Redesigning a nanobody against a bacterial Crp/Fnr family regulator

The target is a bacterial transcriptional regulator of the Crp/Fnr family: MSLSIKNRTNLIKRTQLFSSLTDFELDQLVNKMVVKQYKKNETILYEEDTNEYMYIILLGKVKVVRTTEDGKEIILAIHQSGSFFGEMSLIDGKTAPASVIATEDSLISIISKTDFFAIIFSQNKITKNLLEILCDRLRKSWDTIQLLNFNNAAQRTKMLFLMLADEYGEKTPEGIILNIKLTHQDISDMTGLTRETVTRVIDKFQKNKEITILKDKYIRLGSNFLQKDLNVLT

The starting nanobody, numbered sequentially like the target, is: QVQLQESGGGLVQPGGSLRLSCAASGTFDRDNSLGWYRQAPGKERELVASIDGLRDTLYAESVEGRFTISRDNVKNTLYLQMNSLKPEDTAMYYCRDFGGTSWGQGTQVTVSS

The predicted pose of the binder on its target:
């Protein structure tokens, strides 16, 4: 597939990681990349495999998952175009910490370990951007730890929706629309709740008018819902 | 299930313009990527243009600067504006929802010299 070099360069330039590069530096980088297609549900990176590449999403979406001994998936993150993955094993030399699975047909740029380090060591500004992104991911992991310490299913689900609003929220006069379509099973995998419990919590939020399920099945959070639920007052 | 119906193809002279439309029987998911593919006789389908839920676009090198992809989530419609058409643009054009599994029937674009 022969994608426009200008178009790929413009997409890479918009990413937080590479936004500080000049057009010349971006052209040099893009020429080193291989673009690969992945189908929906295809596994791109397997947990505990050796990984020698960094992956940048040009188009599509992926989920980052771990699988428990009993075969349940835990969703650790969802990444969309402009995000990257696979960098941890390149940086620390360990195996892949999680599996990465395409959630839609995706086009992904692949950078070798050698080119990754050449890029990172070539400019302090790229290294700083990488550190900031990793810090943000660490903070979100701590938010997930907090979420999992709630004993109340409604509190867990509320915390998840507040985290999703921060990342995928679109403000409207009626509240914030979560611009990511999630099934009750997806929410179950993110919260550690059973799918049946998620369904009951969602029904309760709807009855209380805290959320609205839109005609196209997207979730809108009401204004009262948007405050963080810190288990301090209950 | 979502069914796709392309329209707007036809016969046009070199340098001309066409606007393709793709309607879905259901709703395109706002966060799904959408795209246009084309297939010339005896060739494989190739991606021409794509647009994601954040409105970022990708184009094949052969069409960059001439084609513009857009989406209207209210009308649930995907568009491809094709300007400065060339004989090598002659193909059957298909729209695609990257979160789905089906193809439409396509719409024929013929650019005759």
């Amino acid at each position: 597939m022969s994608l426009s070099i200008k178009n790929r360069t413009n997409l890479i330039k918009r990413t937080q990681l590479f936004s500080s590069l000049t057009d010349f530096e971006l052209d040099q980088l893009v020429n080193k990349m291989v673009v690969k297609q992945y189908k929906k549900n295809e596994t791109i990176l397997y947990e505990e495999d050796t990984n020698e590449y960094m992956y940048i999403i040009l188009l599509g979406k992926v989920k980052v998952v771990r699988t428990t001994e009993d075969g349940k998936e835990i969703i650790l993150a969802i990444h969309q175009s402009g995000s990257f993955f696979g960098e941890m094993s390149l940086i620390d030399g360990k195996t892949a910490p999680a599996s990465v699975i395409a959630t839609e047909d995706s086009l992904i740029s692949i950078i070798s370990k050698t080119d990754f380090f050449a890029i990172i060591f070539s400019q302090n500004k790229i290294t700083k951007n990488l550190l900031e992104i990793l810090c943000d991911r660490l903070r979100k992991s701590w938010d997930t730890i907090q979420l999992l310490n709630f004993n109340n299913a409604a509190q867990r689900t509320k915390m998840l929706f507040l985290m999703l609003a921060d990342e995928y929220g679109e403000k409207t006069p009626e509240g914030i629309i979560l611009n990511i379509k999630l099934t009750h099973q997806d929410i179950s995998d993110m919260t550690g709740l059973t799918r049946e419990t998620v369904t009951r919590v969602i029904d309760k939020f709807q009855k209380n008018k805290e959320i609205t399920i839109l005609k196209d099945k997207y979730i809108r959070l009401g204004s009262n819902f948007l405050q963080k639920d810190l288990n301090v007052l209950t | 299930q979502v069914q796709l119906q392309e329209s707007g193809g036809g016969l046009v002279q070199p340098g001309g313009s066409l606007r393709l439309s793709c309607a879905a029987s259901g709703t395109f998911d706002r966060d799904n990527s959408l795209g246009w593919y084309r297939q010339a006789p005896g060739k494989e389908r190739e991606l021409v243009a794509s647009i994601d839920g954040l409105r970022d676009t990708l184009y094949a090198e052969s069409v960059e600067g001439r084609f513009t992809i857009s989406r209207d989530n209210v009308k649930n419609t995907l568009y491809l504006q094709m300007n400065s058409l060339k004989p090598e643009d002659t193909a059957m054009y298909y729209c695609r929802d990257f979160g789905g599994t089906s193809w439409g029937q396509g719409t024929q674009v013929t650019v005759s010299s």

All structures and binding effects described here come from computation, and none has been measured.

Round 1 makes the swaps D29Y in CDR1 and S50Q in CDR2, and the modelled interaction gets much weaker. In the starting design, Asp29 forms a salt bridge with the target's Lys181, and Ser50 rests against the target's Leu59. The variant has no reliable docked structure. Tyrosine removes a complementary charge and glutamine needs more room than serine, so either could be responsible. The starting sequence remains the working design.

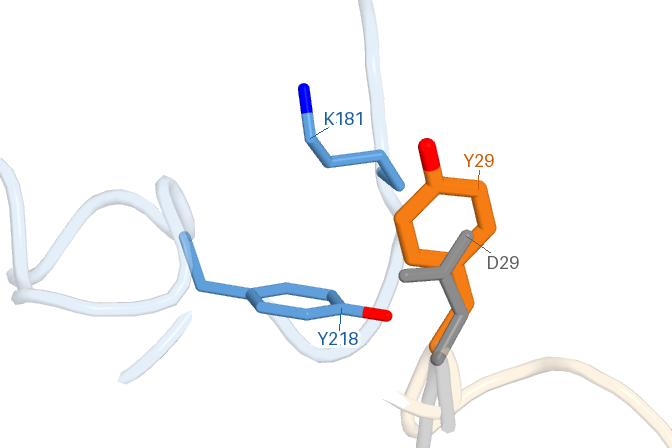
D29Y beside target Lys181 and Tyr218, with the old side chain gray, the new one orange and the target's residues blue. Each close-up shows one of several predicted models, with close polar atoms joined by dashes; the description keeps to bonds found in a majority of the models.

Round 2 combines D52T, T57P and L58I, all in CDR2. The modelled interaction weakens greatly, and the swaps are dropped. Beforehand, the binder's Asp52 hydrogen-bonds to target Ser81, the backbones of its Thr57 and Leu58 bond to target Asn7, and its Leu58 side chain lies against target Leu11, Leu58 and Leu59. Proline restricts the backbone and lacks an amide hydrogen, which could disturb this stretch, but the variant's placement is too uncertain to show that.

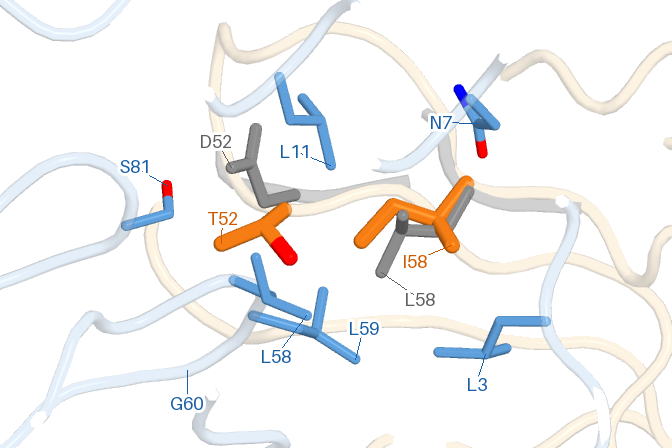
L58I and D52T laid onto the earlier design's pose, near target Asn7, Leu11, Leu58, Leu59 and Ser81.

In round 3, S50N in CDR2 and R96I in CDR3 give a weaker modelled interaction and are not kept. The binder's Asn50 still touches target Leu59, but Ile96 cannot replace the salt bridge from Arg96 to target Asp105. The nanobody shifts: its Arg30 picks up a salt bridge with target Glu170, while its Asp29, Ser33 and Leu47 lose their packing against the target. Removing the charge pair is a plausible cause, though Asn50 may contribute.

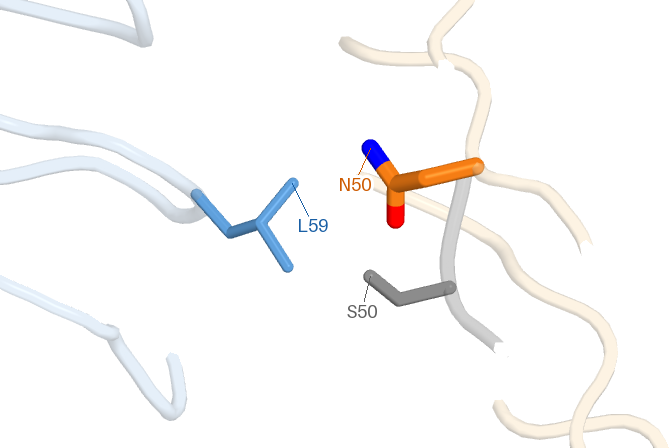
S50N next to target Leu59.

Round 4 introduces N32E in CDR1 with D52N and L54H in CDR2, and the modelled interaction stays about the same. The binder's Glu32 packs against target Glu104, adding contact but bringing like charges together. Its Asn52 trades the hydrogen bond to target Ser81 for contact with target Leu59, and His54 finds no steady partner. Small gains and losses may cancel. The working design is unchanged.

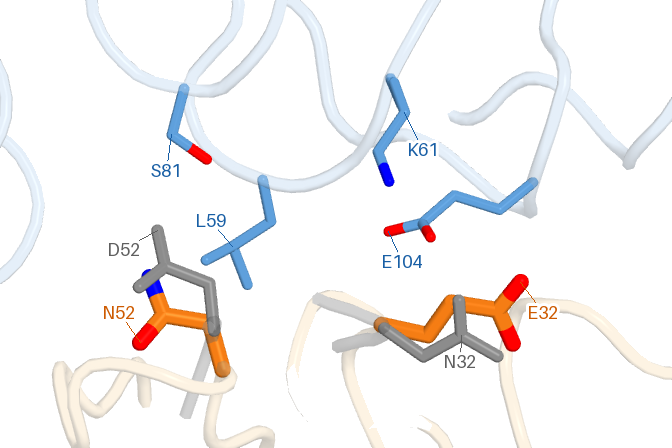
D52N and N32E among target Leu59, Lys61, Ser81 and Glu104.

Round 5 pairs D52T with F98L in CDR3. The modelled interaction gets stronger, and this variant becomes the working design. The binder's Leu98 does what phenylalanine did, packing against target Leu59 and Asp105 and bonding backbone to backbone with the latter. Thr52 gives up the bond to target Ser81 and only grazes the surface, while the binder's Asn32 gains a hydrogen bond to target Lys61. A smaller hydrophobic residue at 98 or the loss of charge at 52 may help the loops settle, but the two effects cannot be separated.

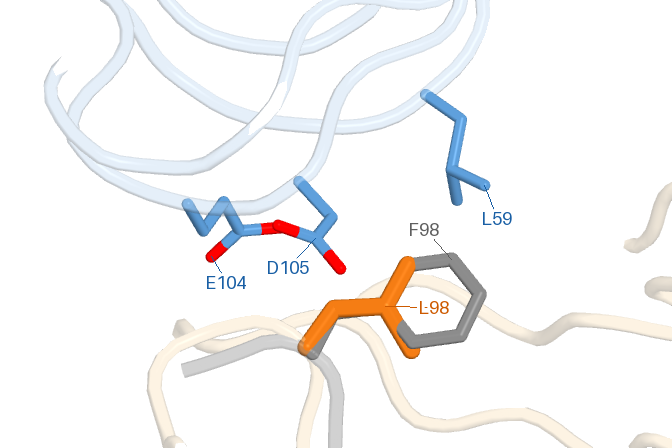
F98L with target Leu59, Glu104 and Asp105.

With N32W and L58M in round 6, the modelled interaction becomes far weaker, and neither swap is retained. Tryptophan puts a bulky ring where the binder's Asn32 bonded to target Lys61. Methionine puts a longer, more flexible chain where the binder's Leu58 met target Leu3, Asn7, Leu11 and Leu58. Either might fit poorly, and there is no dependable model of the complex to say which.

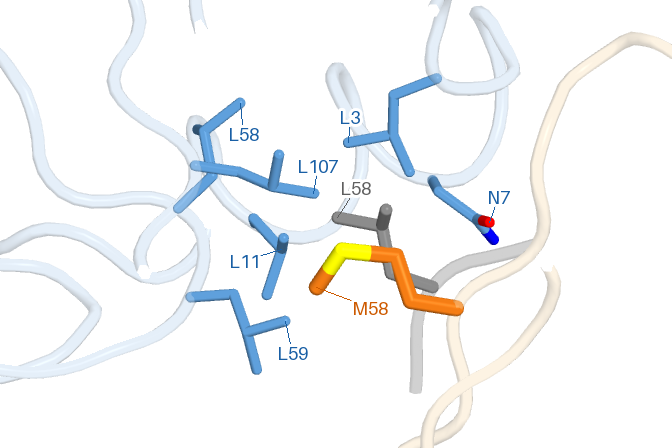
L58M among target Leu3, Asn7, Leu11, Leu58, Leu59 and Leu107.

Round 7 tries S33N in CDR1 together with S50N, and the modelled interaction weakens sharply. Both of the binder's serines lie against target Leu59, and Ser33 also hydrogen-bonds to target Glu104 through its backbone and side chain. With asparagines in their place, the nanobody has no well-defined position on the target. There may be too little room here for larger side chains. The working design keeps both serines.

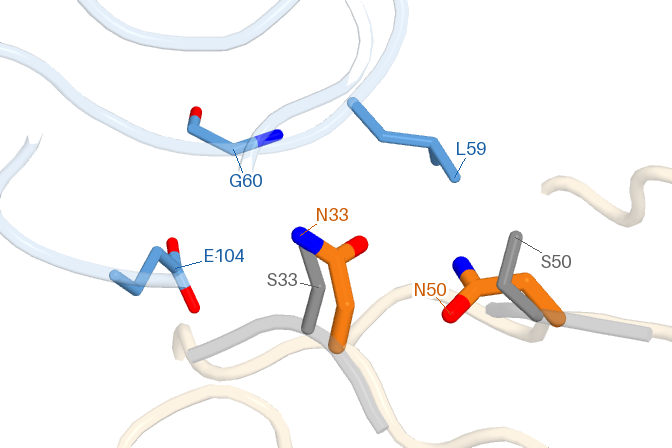
S33N and S50N near target Leu59, Gly60 and Glu104.

Round 8 makes the swaps D29I, D56Y and L98F, which leave the modelled interaction much weaker and are discarded. They remove the salt bridges from the binder's Asp29 to target Lys181 and from its CDR2 residue Asp56 to target Arg14, and no trustworthy arrangement emerges. Phe98 docked well enough in the starting design, so suspicion falls mainly on placing bulky, uncharged side chains opposite these positive residues.

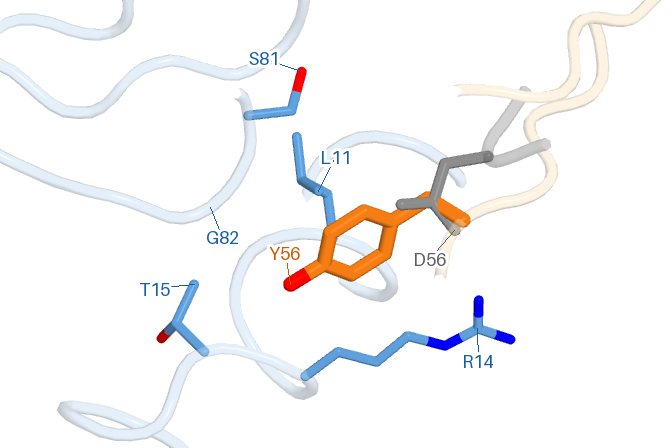
D56Y near target Leu11, Arg14, Thr15 and Ser81.

In round 9, L58I comes with G100K in CDR3, and the modelled interaction gets stronger. Both enter the working design. The binder's Ile58 keeps contact with target Leu3 and Leu11, and now meets target Leu59 in place of Asn7 and Leu58. Its branched shape may suit this hydrophobic patch. Lys100 only brushes target Lys40, so its contacts explain little. Elsewhere, the binder's framework Tyr37 gains a hydrogen bond to target Asp105, while bonds to target Ser2 and Ser4 are lost. Since D52T and L58I are now both accommodated, T57P becomes the likeliest source of trouble in round 2.

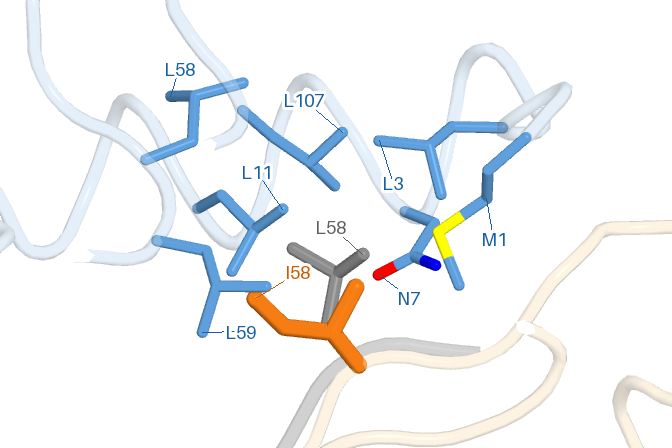
L58I among target Met1, Leu3, Asn7, Leu11, Leu58, Leu59 and Leu107.

Round 10 tests D56E with G99D in CDR3. The modelled interaction is far weaker, so the working design stands. The binder's Glu56 preserves the salt bridge to target Arg14, and Asp99 even adds one to target Lys40. However, Asp99 also sits close to the negative target Glu104, and the binder's Asn32 and Thr101 lose their packing on target Glu104 and Lys40, respectively. Repulsion, or the loss of glycine's backbone freedom, may outweigh the new charge pair, although the longer Glu56 could share the blame.

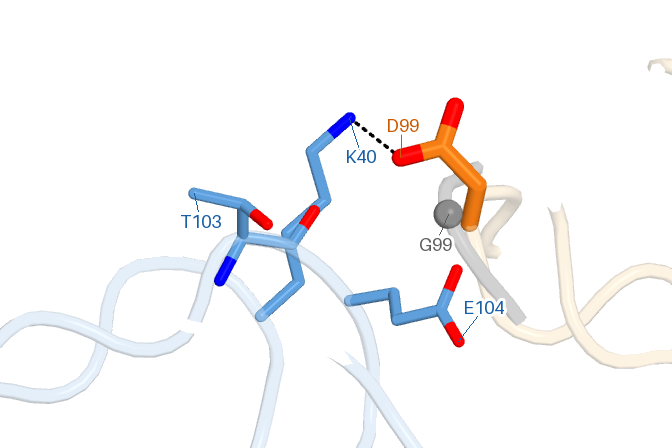
G99D beside target Lys40, Thr103 and Glu104.

The swaps in round 11 are D29F and L98D. They greatly weaken the modelled interaction and are set aside. Phenylalanine removes the binder's salt bridge to target Lys181, and aspartate puts a negative charge where the binder's Leu98 lay against the hydrophobic Leu59 and acidic Asp105 of the target. Both look chemically mismatched, but the complex is too uncertain for the new contacts to be read.

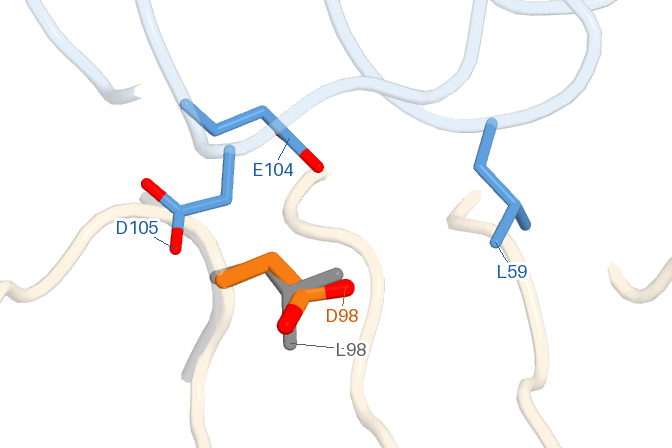
L98D with target Leu59, Glu104 and Asp105.

Round 12 joins R30V in CDR1 to D56Y, and the modelled interaction again gets much weaker, with no credible docking. The binder's Arg30 had formed a salt bridge with target Asp216, hydrogen-bonded to target Asn179 and lain against target Tyr218. Valine has neither the reach nor the charge for that role. Tyr56 also removes the salt bridge to target Arg14, so the loss cannot be assigned to one swap. Neither is carried forward.

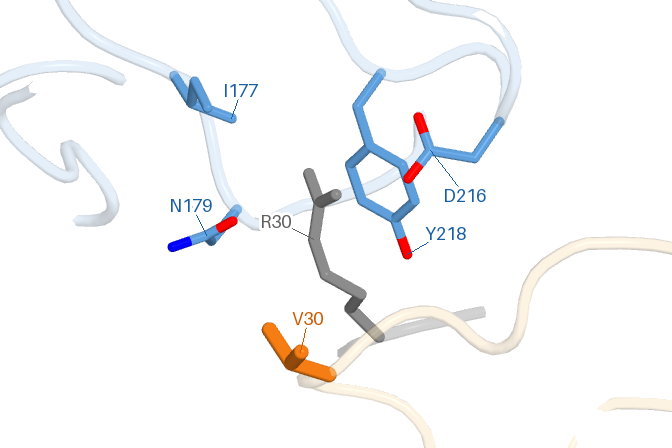
R30V laid onto the earlier design's pose, near target Ile177, Asn179, Asp216 and Tyr218.

Round 13 brings together D56N, T57P and the CDR3 swap T101D. The modelled interaction drops steeply, and the working design stays as it is. The binder's Asn56 makes only glancing contact with target Arg14, as does Pro57, like the threonine before it. Asp101 gives up threonine's packing against target Lys40 and lies near the like charge of target Asp105. Several CDR1 contacts also disappear. The lost partner for Arg14, a stiffer backbone and charge repulsion could each play a part.

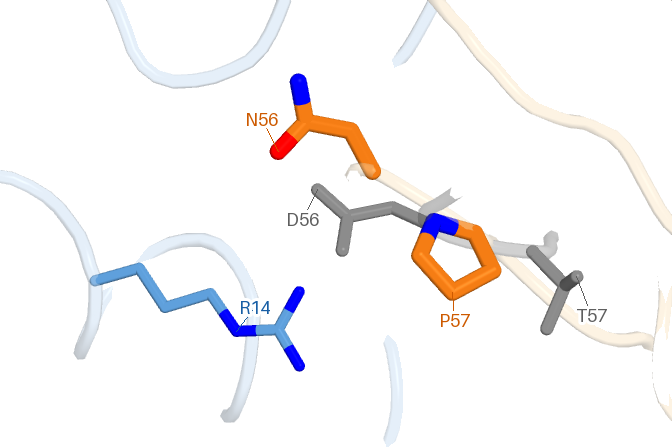
D56N and T57P next to target Arg14.

Round 14 alters CDR2 with G53P, L54Q and D56T, and the modelled interaction gets stronger. All three pass into the working design. The binder's Gln54 hydrogen-bonds to target Gln80, where leucine had no steady contact. Thr56 replaces the salt bridge to target Arg14 with a hydrogen bond, so a negative charge is not essential there. Pro53 makes no lasting contact, though it may steady the loop. The new polar pairing is a reasonable explanation, but no swap is tested alone.

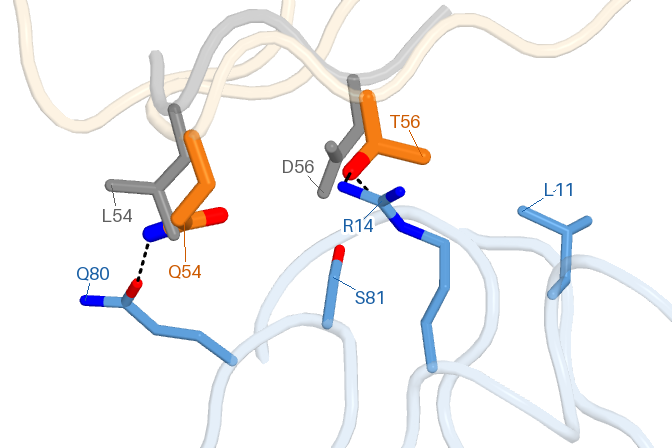
D56T and L54Q with target Leu11, Arg14, Gln80 and Ser81.

In round 15, S50T and G99D make the modelled interaction much weaker and are not adopted. The binder's Thr50 still rests on target Leu59, and Asp99 again forms a salt bridge with target Lys40, but the binder's Ser33 loses its hydrogen bonds to target Glu104. Both variants carrying Asp99 disturb contacts with that glutamate, which suggests that aspartate is poorly suited here. Threonine's extra methyl group may also crowd the interface.

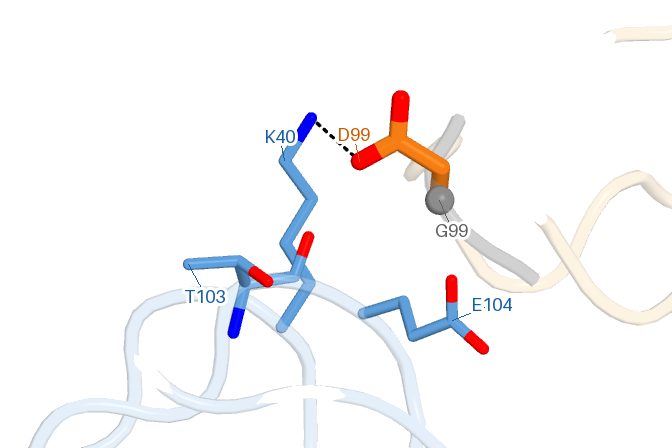
G99D near target Lys40, Thr103 and Glu104.

The best design overall is the one from round 14, whose modelled interaction is much stronger than that of the start and whose predicted interface is confident. It carries D52T, G53P, L54Q, D56T, L58I, F98L and G100K.

Its sequence is: QVQLQESGGGLVQPGGSLRLSCAASGTFDRDNSLGWYRQAPGKERELVASITPQRTTIYAESVEGRFTISRDNVKNTLYLQMNSLKPEDTAMYYCRDLGKTSWGQGTQVTVSS

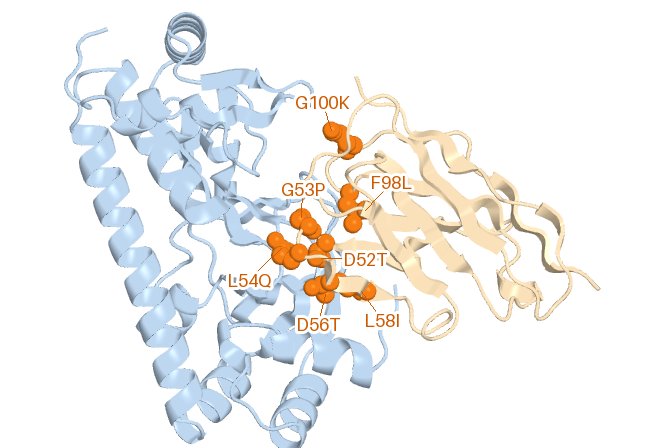
The whole final complex, with the target pale blue, the binder pale orange and the side chains that differ from the start as orange spheres.

The predictions favor a binder that matches the target's charged residues with CDR1: Asp29 for target Lys181, Arg30 for target Asp216 and Tyr218, and Asp31 for target Lys61, with Asn32 and Ser33 hydrogen-bonding to target Lys61 and Glu104. They favor branched hydrophobic side chains over the target's leucines, with the binder's Ile58 on target Leu3, Leu11 and Leu59, and its Leu98 on target Leu59. The binder's Arg96 and Tyr37 suit target Asp105, and its neutral, polar Gln54 and Thr56 suit target Gln80 and Arg14.

Because the swaps always come in groups, the cautions are inferences. The predictions favor keeping the binder's Ser33, Ser50 and Gly99 small, and avoiding hydrophobic replacements at 29, 30 and 96, large aromatic rings at 32 and 56, and proline at 57. They also argue against aspartate at binder positions 98, 99 and 101, near the target's acidic Glu104 and Asp105, even where it can pair with a neighbouring lysine.